# Editing a minibinder against a bacterial glyoxalase superfamily protein

The target is a bacterial protein of the glyoxalase/bleomycin resistance protein/dioxygenase superfamily: MRPPTIVQATPRSGSSSGAQVSYHGLHRGSARSRVTGGAGWDDGGMNEEVIPILRVADAATAVEWYERLGFAAQWEHRFEPGLPAFVEVARGALKLFLSEHEGDARPDTLVYLRVRDLDAVAEAFGAQIEHADWGREIELRDPDGNRLRVGAPPA

The starting design is a helical minibinder of 90 residues: NSEREREIARIAKDMRKMIKALEDFVSGAPGAKEFTAEELMAILKRSLSYVRRLPKSKEVLKLAERIFALVAKALGITAPQLYLKYKASQ

A model of the two together, with the target as the first chain:
């Protein structure tokens, strides 16, 4: 059993703007948790990420559904057999947390996923691709009602 | 067996008492018991010990799930943060 992944991110590659929050990497509790048991200490910093947490009734069922989108389970946390699970799924750099914990996330969350293989995803789900000014997309619902808009950049 | 059933009943009664106290605390009910972070973690640990003693009891599992949610809410943290806090305390 392993803890949730804590991402590493910093610093910005270019010159910093003068209007930035002057406390680089300062996230109250999260700055302290950067000292994780990650691979090595040779990294120059943490890669910052945004990882949506989605409420699911059953993590195993949800993982199977997200596998159809090309995600794979990375780790699972469960205090004891029969208690709620918390799972990370990943598809390349795209990561989602799936939580069975009551109160951790609200149901019916909307997430936009930008992918390279929209046509394959649409075919796998039998979904018709819609065209918008910013690109092509479909909308899917997972087994718990979370909405996934899956899009590709403009051609 | 009936001895196991009586053990489940005693444990469930204790867990429901913890849930009520936690719910009152989280909601800000007048006169609610105050909890420190140490007391909240002790409640989590006691609930885990109950689950380990009665791993097949659906009632104990459901009560423990509620307690974990309330402890996380009372601490103002998510489930992954609660797990990390628990592991750091072991």
């Amino acid at each position: 059993m392993r803890p949730p992944t804590i991402v590493q991110a910093t610093p910005r590659s270019g010159s910093s703007s003068g209007a930035q929050v002057s406390y680089h990497g300062l996230h109250r509790g999260s700055a302290r948790s950067r000292v994780t048991g990650g691979a090595g200490w040779d990294d120059g910093g943490m890669n910052e990420e945004v990882i949506p947490i989605l409420r699911v009734a059953d993590a195993a069922t949800a993982v199977e559904w997200y596998e159809r989108l090309g995600f794979a389970a990375q780790w699972e946390h469960r205090f004891e057999p029969g208690l709620p699970a918390f799972v990370e799924v990943a598809r390349g750099a795209l990561k989602l947390f799936l939580s069975e914990h009551e109160g951790d996330a609200r149901p019916d969350t909307l997430v936009y996923l930008r992918v390279r293989d929209l046509d394959a995803v649409a075919e796998a789900f039998g979904a018709q691709i819609e065209h918008a000014d910013w690109g092509r997309e479909i909308e899917l619902r997972d087994p718990d009602g979370n909405r996934l808009r899956v899009g590709a950049p403009p051609a | 067996n009936s001895e196991r059933e009586r053990e489940i009943a005693r444990i469930a009664k204790d867990m429901r008492k913890m849930i009520k106290a936690l719910e009152d605390f989280v909601s800000g009910a007048p006169g609610a018991k105050e909890f420190t972070a140490e007391e909240l973690m002790a409640i989590l640990k006691r609930s885990l010990s109950y689950v380990r003693r009665l791993p097949k009891s659906k009632e104990v599992l459901k009560l423990a799930e509620r307690i974990f949610a309330l402890v996380a809410k009372a601490l103002g943290i998510t489930a992954p943060q609660l797990y990390l806090k628990y592991k750091a305390s072991q």

The binder's second, third and fourth helices meet a target loop running from Phe79 to Pro84, which is largely nonpolar apart from Glu80. The fourth helix also reaches target His77 and Phe86 on the neighboring strands, and His101 in another loop.

All structures and outcomes here come from computer prediction, with nothing measured at the bench. Each design is made from the current lead and compared with it, beginning with the starting design.

## Ala69Lys and Pro80Phe

What do a new charge and an aromatic ring do together? Binder Ala69 has no consistent partner, while Pro80 rests against target Pro4 and Phe86. The design ranks worse and has no reliable placement on the target. Either edit could be responsible.

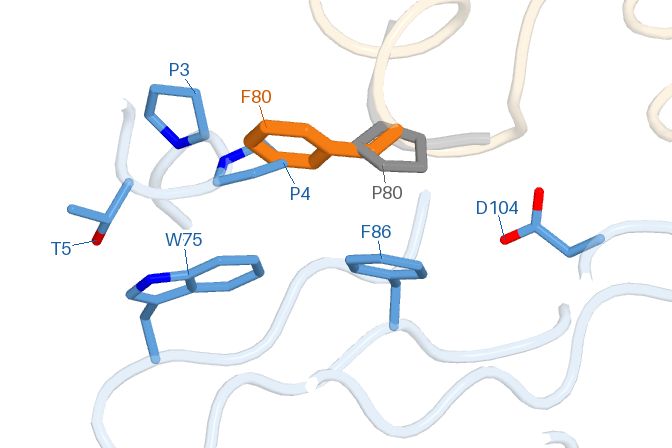
Pro80Phe is overlaid on the earlier pose near target Pro4, Trp75 and Phe86, with the old side chain gray, the new one orange and target residues blue. These views use one predicted model apiece and draw its polar contacts as dashes; only those that persist from model to model count as bonds in the text.

## Glu65Asp and Tyr83Phe

Can two side chains be trimmed? Binder Glu65 touches target Pro84, and Tyr83 lies against target His77 and Phe79. The pair underperforms in silico, leaving the pose uncertain. The effects of the shorter acid and the missing hydroxyl cannot be separated.

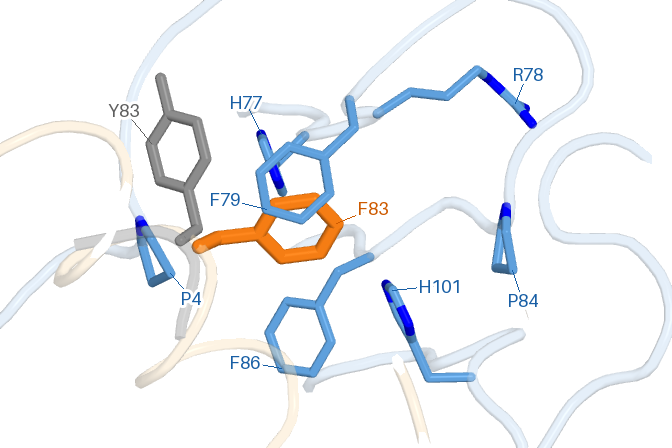
Tyr83Phe is overlaid on the earlier pose beside target His77 and Phe79.

## Arg52Lys and Glu65Asp

What if shapes change but charges stay? Binder Arg52 forms a salt bridge with target Glu80, and Glu65 meets target Pro84. This design is predicted to bind worse, with no dependable pose. Reach may matter alongside charge, though neither edit is tested alone.

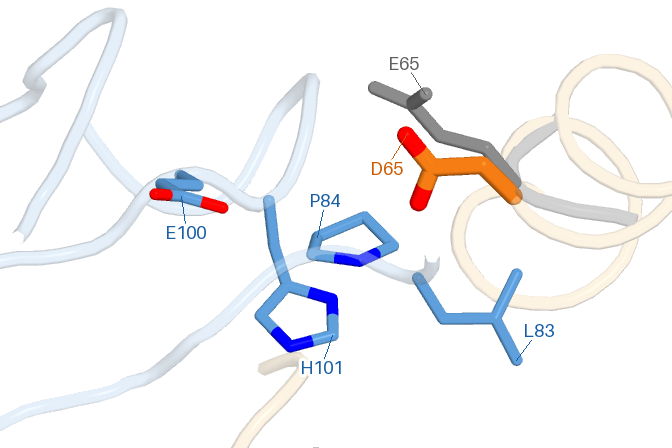
Glu65Asp is overlaid on the earlier pose near target Leu83 and Pro84.

## Leu61Lys

How does lysine fare in place of binder Leu61, which sits on the third helix against target Gly82 and Leu83? The edit is predicted to be damaging, and the binder's position becomes unclear. A charge probably suits this nonpolar patch poorly.

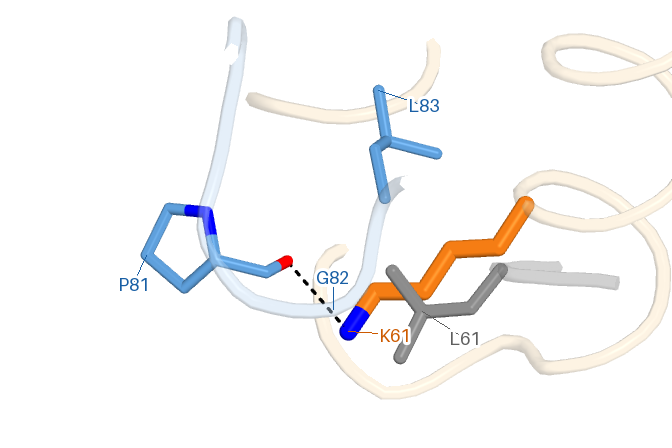
Leu61Lys appears with target Pro81, Gly82 and Leu83.

## Leu61Asn

Could uncharged asparagine take over that leucine's contact with target Gly82 and Leu83? It too ranks worse, without a settled pose. Both results suggest that this position needs a hydrophobic side chain.

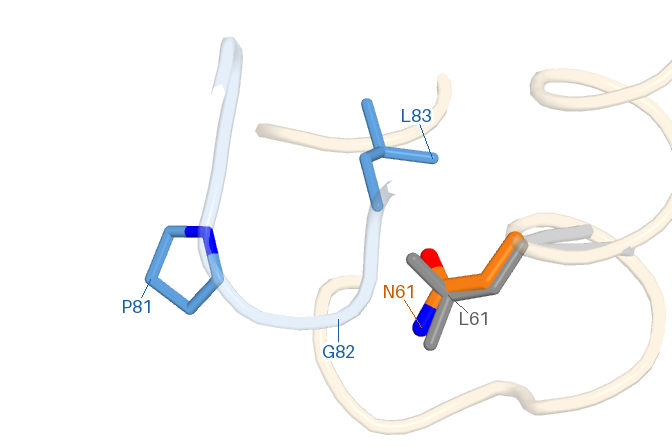
Leu61Asn is overlaid on the earlier pose by target Gly82 and Leu83.

## Pro80Tyr

What happens when tyrosine replaces binder Pro80, the fourth-helix neighbor of target Pro4 and Phe86? The design ranks far better and becomes the current lead. The binder shifts, and Tyr80 lies against target Trp75 and Phe86, where its ring plausibly covers more aromatic surface. The earlier phenylalanine also offered a ring, so that design's result may reflect the absent hydroxyl or the accompanying Ala69Lys.

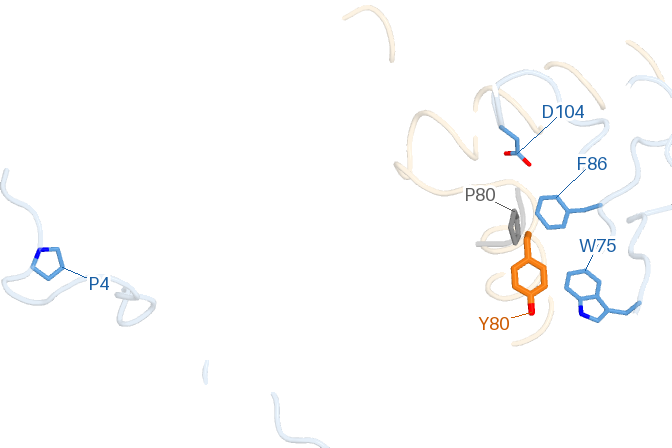
Pro80Tyr is shown with target Pro4, Trp75 and Phe86.

## Arg52Met

Does binder Arg52, on the second helix, need its charge opposite target Glu80? With methionine, the design is far less likely to bind, by the model. Met52 still touches the glutamate, and the shifted pose brings binder Val51 against target Leu83. The salt bridge is gone, however, which is the likely cost.

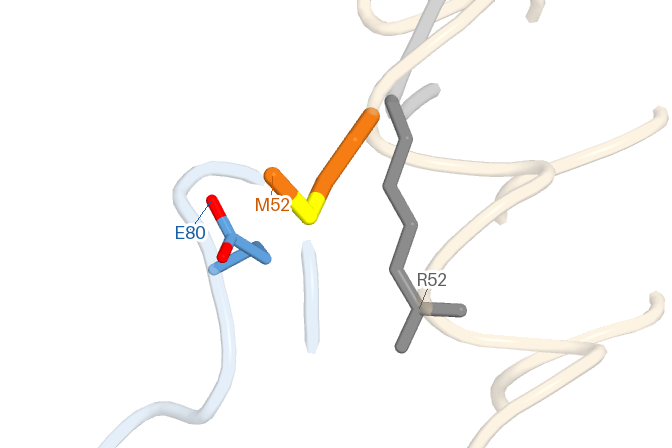
Arg52Met is shown opposite target Glu80.

## Tyr83Trp

Is there room for a larger ring where binder Tyr83 meets target His77 and Phe79? Tryptophan is predicted to be tolerated, ranking about level with the current lead, and is not kept. It touches the same residues, so its extra surface apparently adds little.

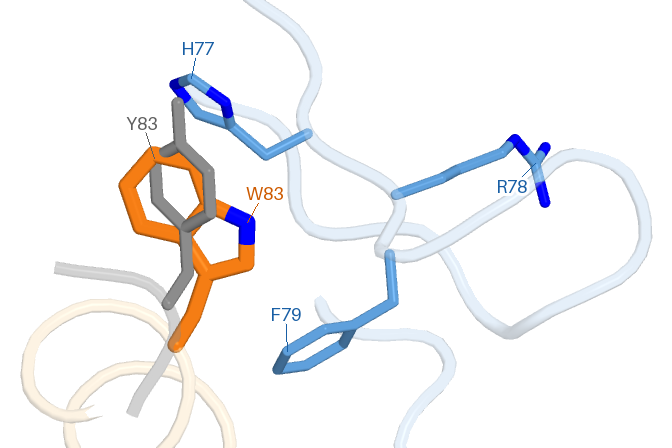
Tyr83Trp appears beside target His77, Arg78 and Phe79.

## Glu65Phe

Would an aromatic ring suit the spot where binder Glu65 touches target Pro84? The design ranks far worse. Phe65 keeps that contact and adds target Glu102, so the contacts alone do not explain the drop.

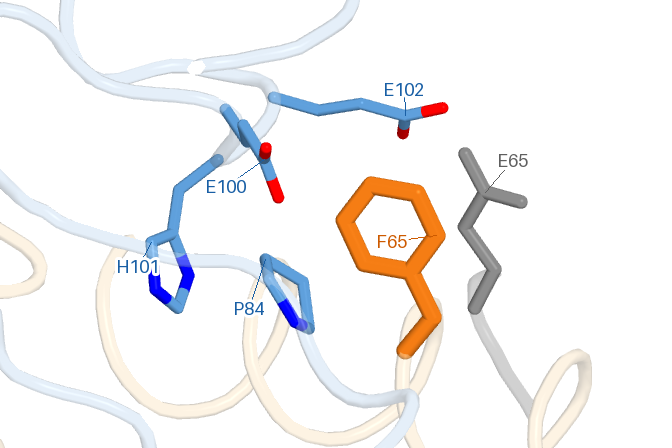
Glu65Phe is shown near target Pro84 and Glu102.

## Leu44Glu

In the current lead, binder Leu44 leans on target Phe79. Can glutamate stand in? It is predicted to be highly damaging, and no trustworthy pose emerges. Placing an acid against a nonpolar ring probably strips away water without supplying a partner for the charge.

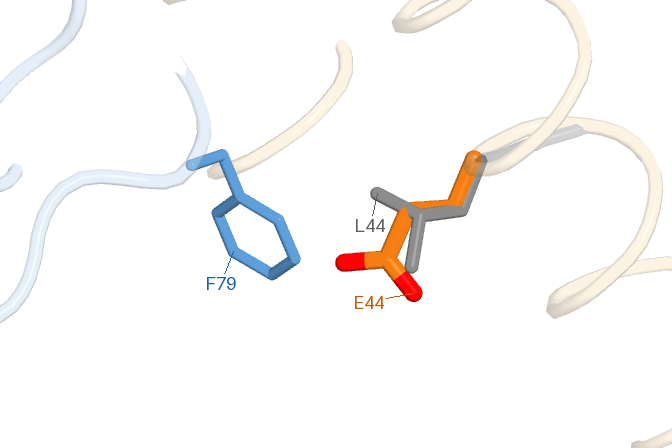
Leu44Glu is overlaid on the earlier pose next to target Phe79.

## Leu48Tyr

One helical turn along, binder Leu48 also touches target Phe79. How does tyrosine compare? It underperforms by a wide margin in silico, with no clear docking position. Its bulky, rigid ring may crowd a space that leucine fits.

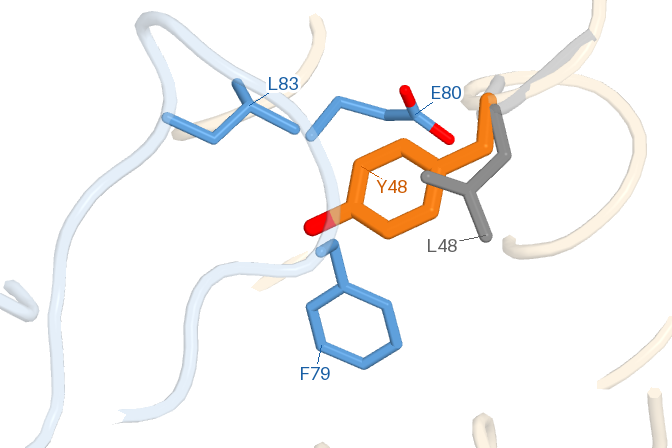
Leu48Tyr is overlaid on the earlier pose among target Phe79, Glu80 and Leu83.

## Val51Gly

What follows from removing the side chain of binder Val51, which rests on target Glu80? The design is predicted to bind far worse and cannot be placed reliably. Glycine offers no side chain for packing and may also loosen the second helix.

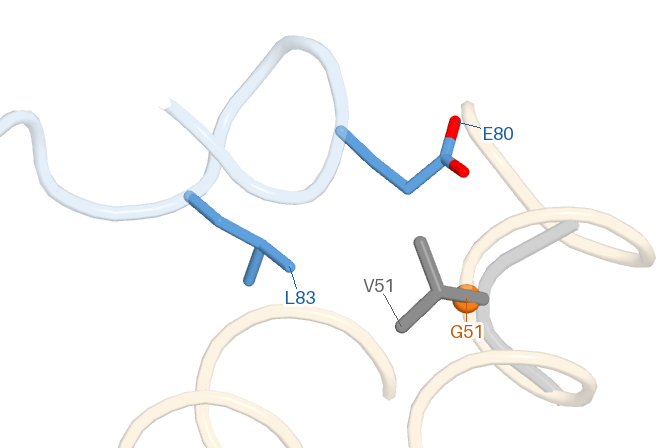
Val51Gly is overlaid on the earlier pose near target Glu80 and Leu83.

## Tyr83Arg

Can arginine replace the ring of binder Tyr83 against target His77 and Phe79? The ranking is essentially unchanged, and the current lead stays. Arg83 contacts target Trp75 and His77, while binder Leu44 loses touch with target Phe79. The gains and losses may cancel, and a ring appears optional here.

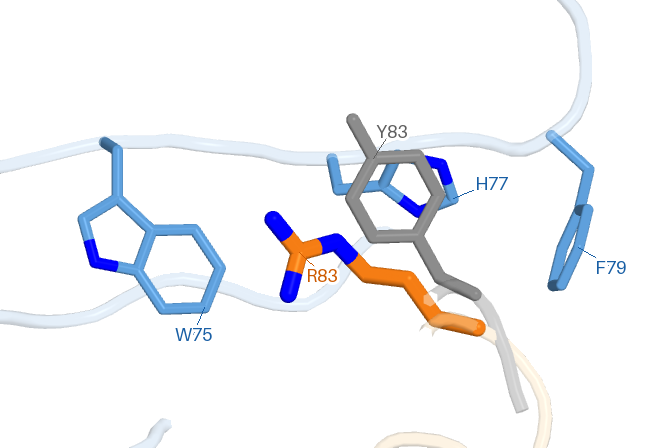
Tyr83Arg appears with target Trp75, His77 and Phe79.

## Phe68Ile

Binder Phe68, on the third helix, contacts target Phe79 and Leu83. What does a smaller hydrophobic residue do? Isoleucine greatly outperforms it in silico and joins Tyr80 in the current lead. Ile68 retains target Phe79, while binder Val51 gains target Leu83 and binder Tyr83 gains target Arg78. Less bulk may let the surrounding side chains settle against the loop.

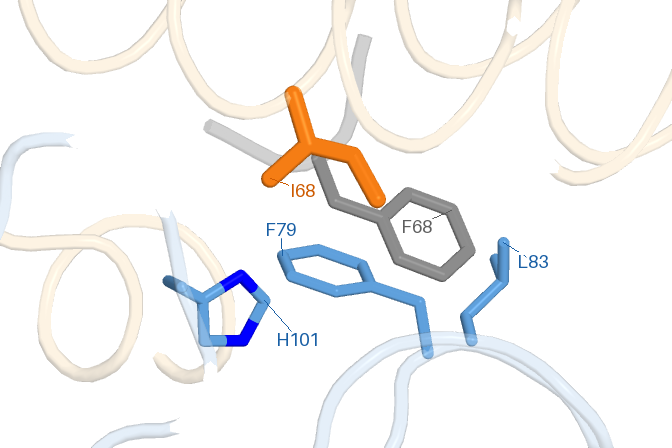
Phe68Ile is shown with target Phe79, Leu83 and His101.

## Arg52Tyr and Ala64Phe

How do two added rings fare? Binder Arg52 pairs with target Glu80, and Ala64 only grazes target Leu83. The design ranks far worse. Tyr52 hydrogen-bonds to target Glu80, Phe64 reaches target Phe79 and Leu83, and binder Thr78 meets target Asp104. But the pose moves, and binder Leu48 and Val51 lose contacts with the loop. The missing salt bridge, crowding by Phe64, or both could be responsible.

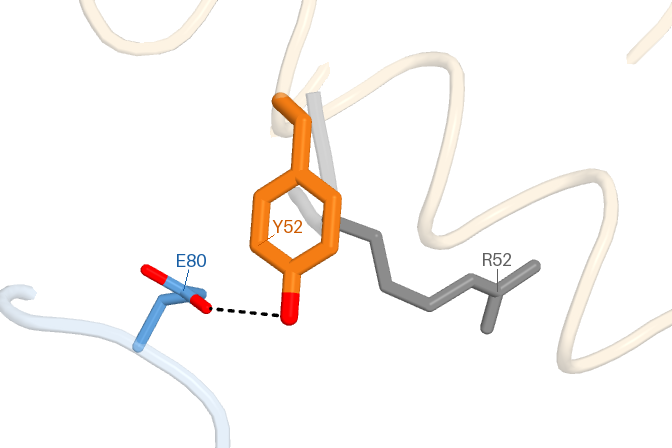
Arg52Tyr is shown beside target Glu80.

## Ala69Tyr and Tyr83Ile

What if one position gains a tyrosine and another gives one up? Binder Ala69 now touches target Glu102, while Tyr83 hydrogen-bonds to target His77 and also contacts Arg78 and Phe79. The pair is predicted to be advantageous, and both edits are kept.

In a shifted pose, Tyr69 lies along target Glu102 and Gly103, and Ile83 meets target His77, Phe79 and Phe86. Binder Ala79 gains target Asp104, and binder Tyr80 gains target Phe97. This coverage may outweigh what is lost: binder Arg66's salt bridge to target Glu102, Leu44's contact with target Phe79, and Val51's with target Leu83. Neither edit can take the credit alone.

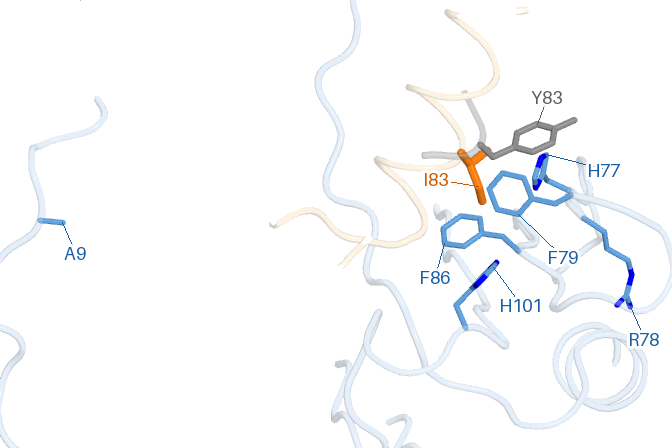
Tyr83Ile appears among target His77, Arg78, Phe79 and Phe86.

## Phe68Ile, Ala69Tyr, Pro80Tyr and Tyr83Ile together

The best design of the series carries these four edits, ranks far better than the start and has a confidently predicted interface: NSEREREIARIAKDMRKMIKALEDFVSGAPGAKEFTAEELMAILKRSLSYVRRLPKSKEVLKLAERIIYLVAKALGITAYQLILKYKASQ

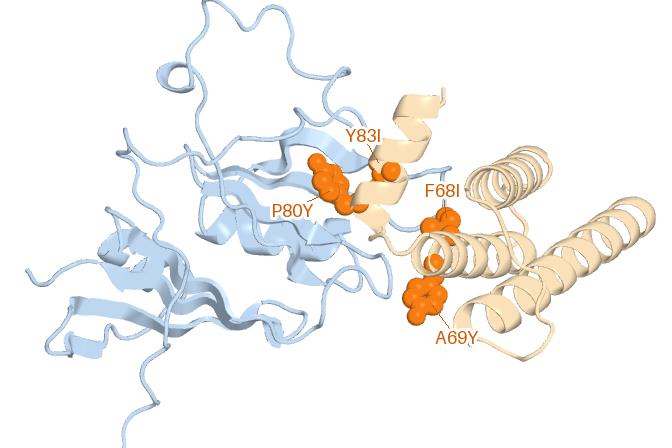
The final complex shows the target in pale blue and the binder in pale orange, with side chains that differ from the start as orange spheres.

## What this target wants from a binder

The predictions favor a close hydrophobic fit around target Phe79, supplied by binder Leu48, Ile68, Leu82, Ile83 and Tyr86. Size appears to matter: leucine ranks well above tyrosine at binder position 48, as does isoleucine above phenylalanine at 68. Along the same loop, they favor binder Arg52 for its salt bridge to target Glu80, Val51 beside it, and nonpolar Leu61 against target Gly82 and Leu83.

On the target's aromatic strand surface, tyrosine is favored at binder position 80. Binder position 83 is more permissive, tolerating tryptophan or arginine, while isoleucine there is favored in combination with Tyr69 against target Glu102 and Gly103.

The predictions argue against lysine or asparagine at binder position 61, an acid at 44, glycine at 51, phenylalanine at 65 and loss of the positive charge at 52.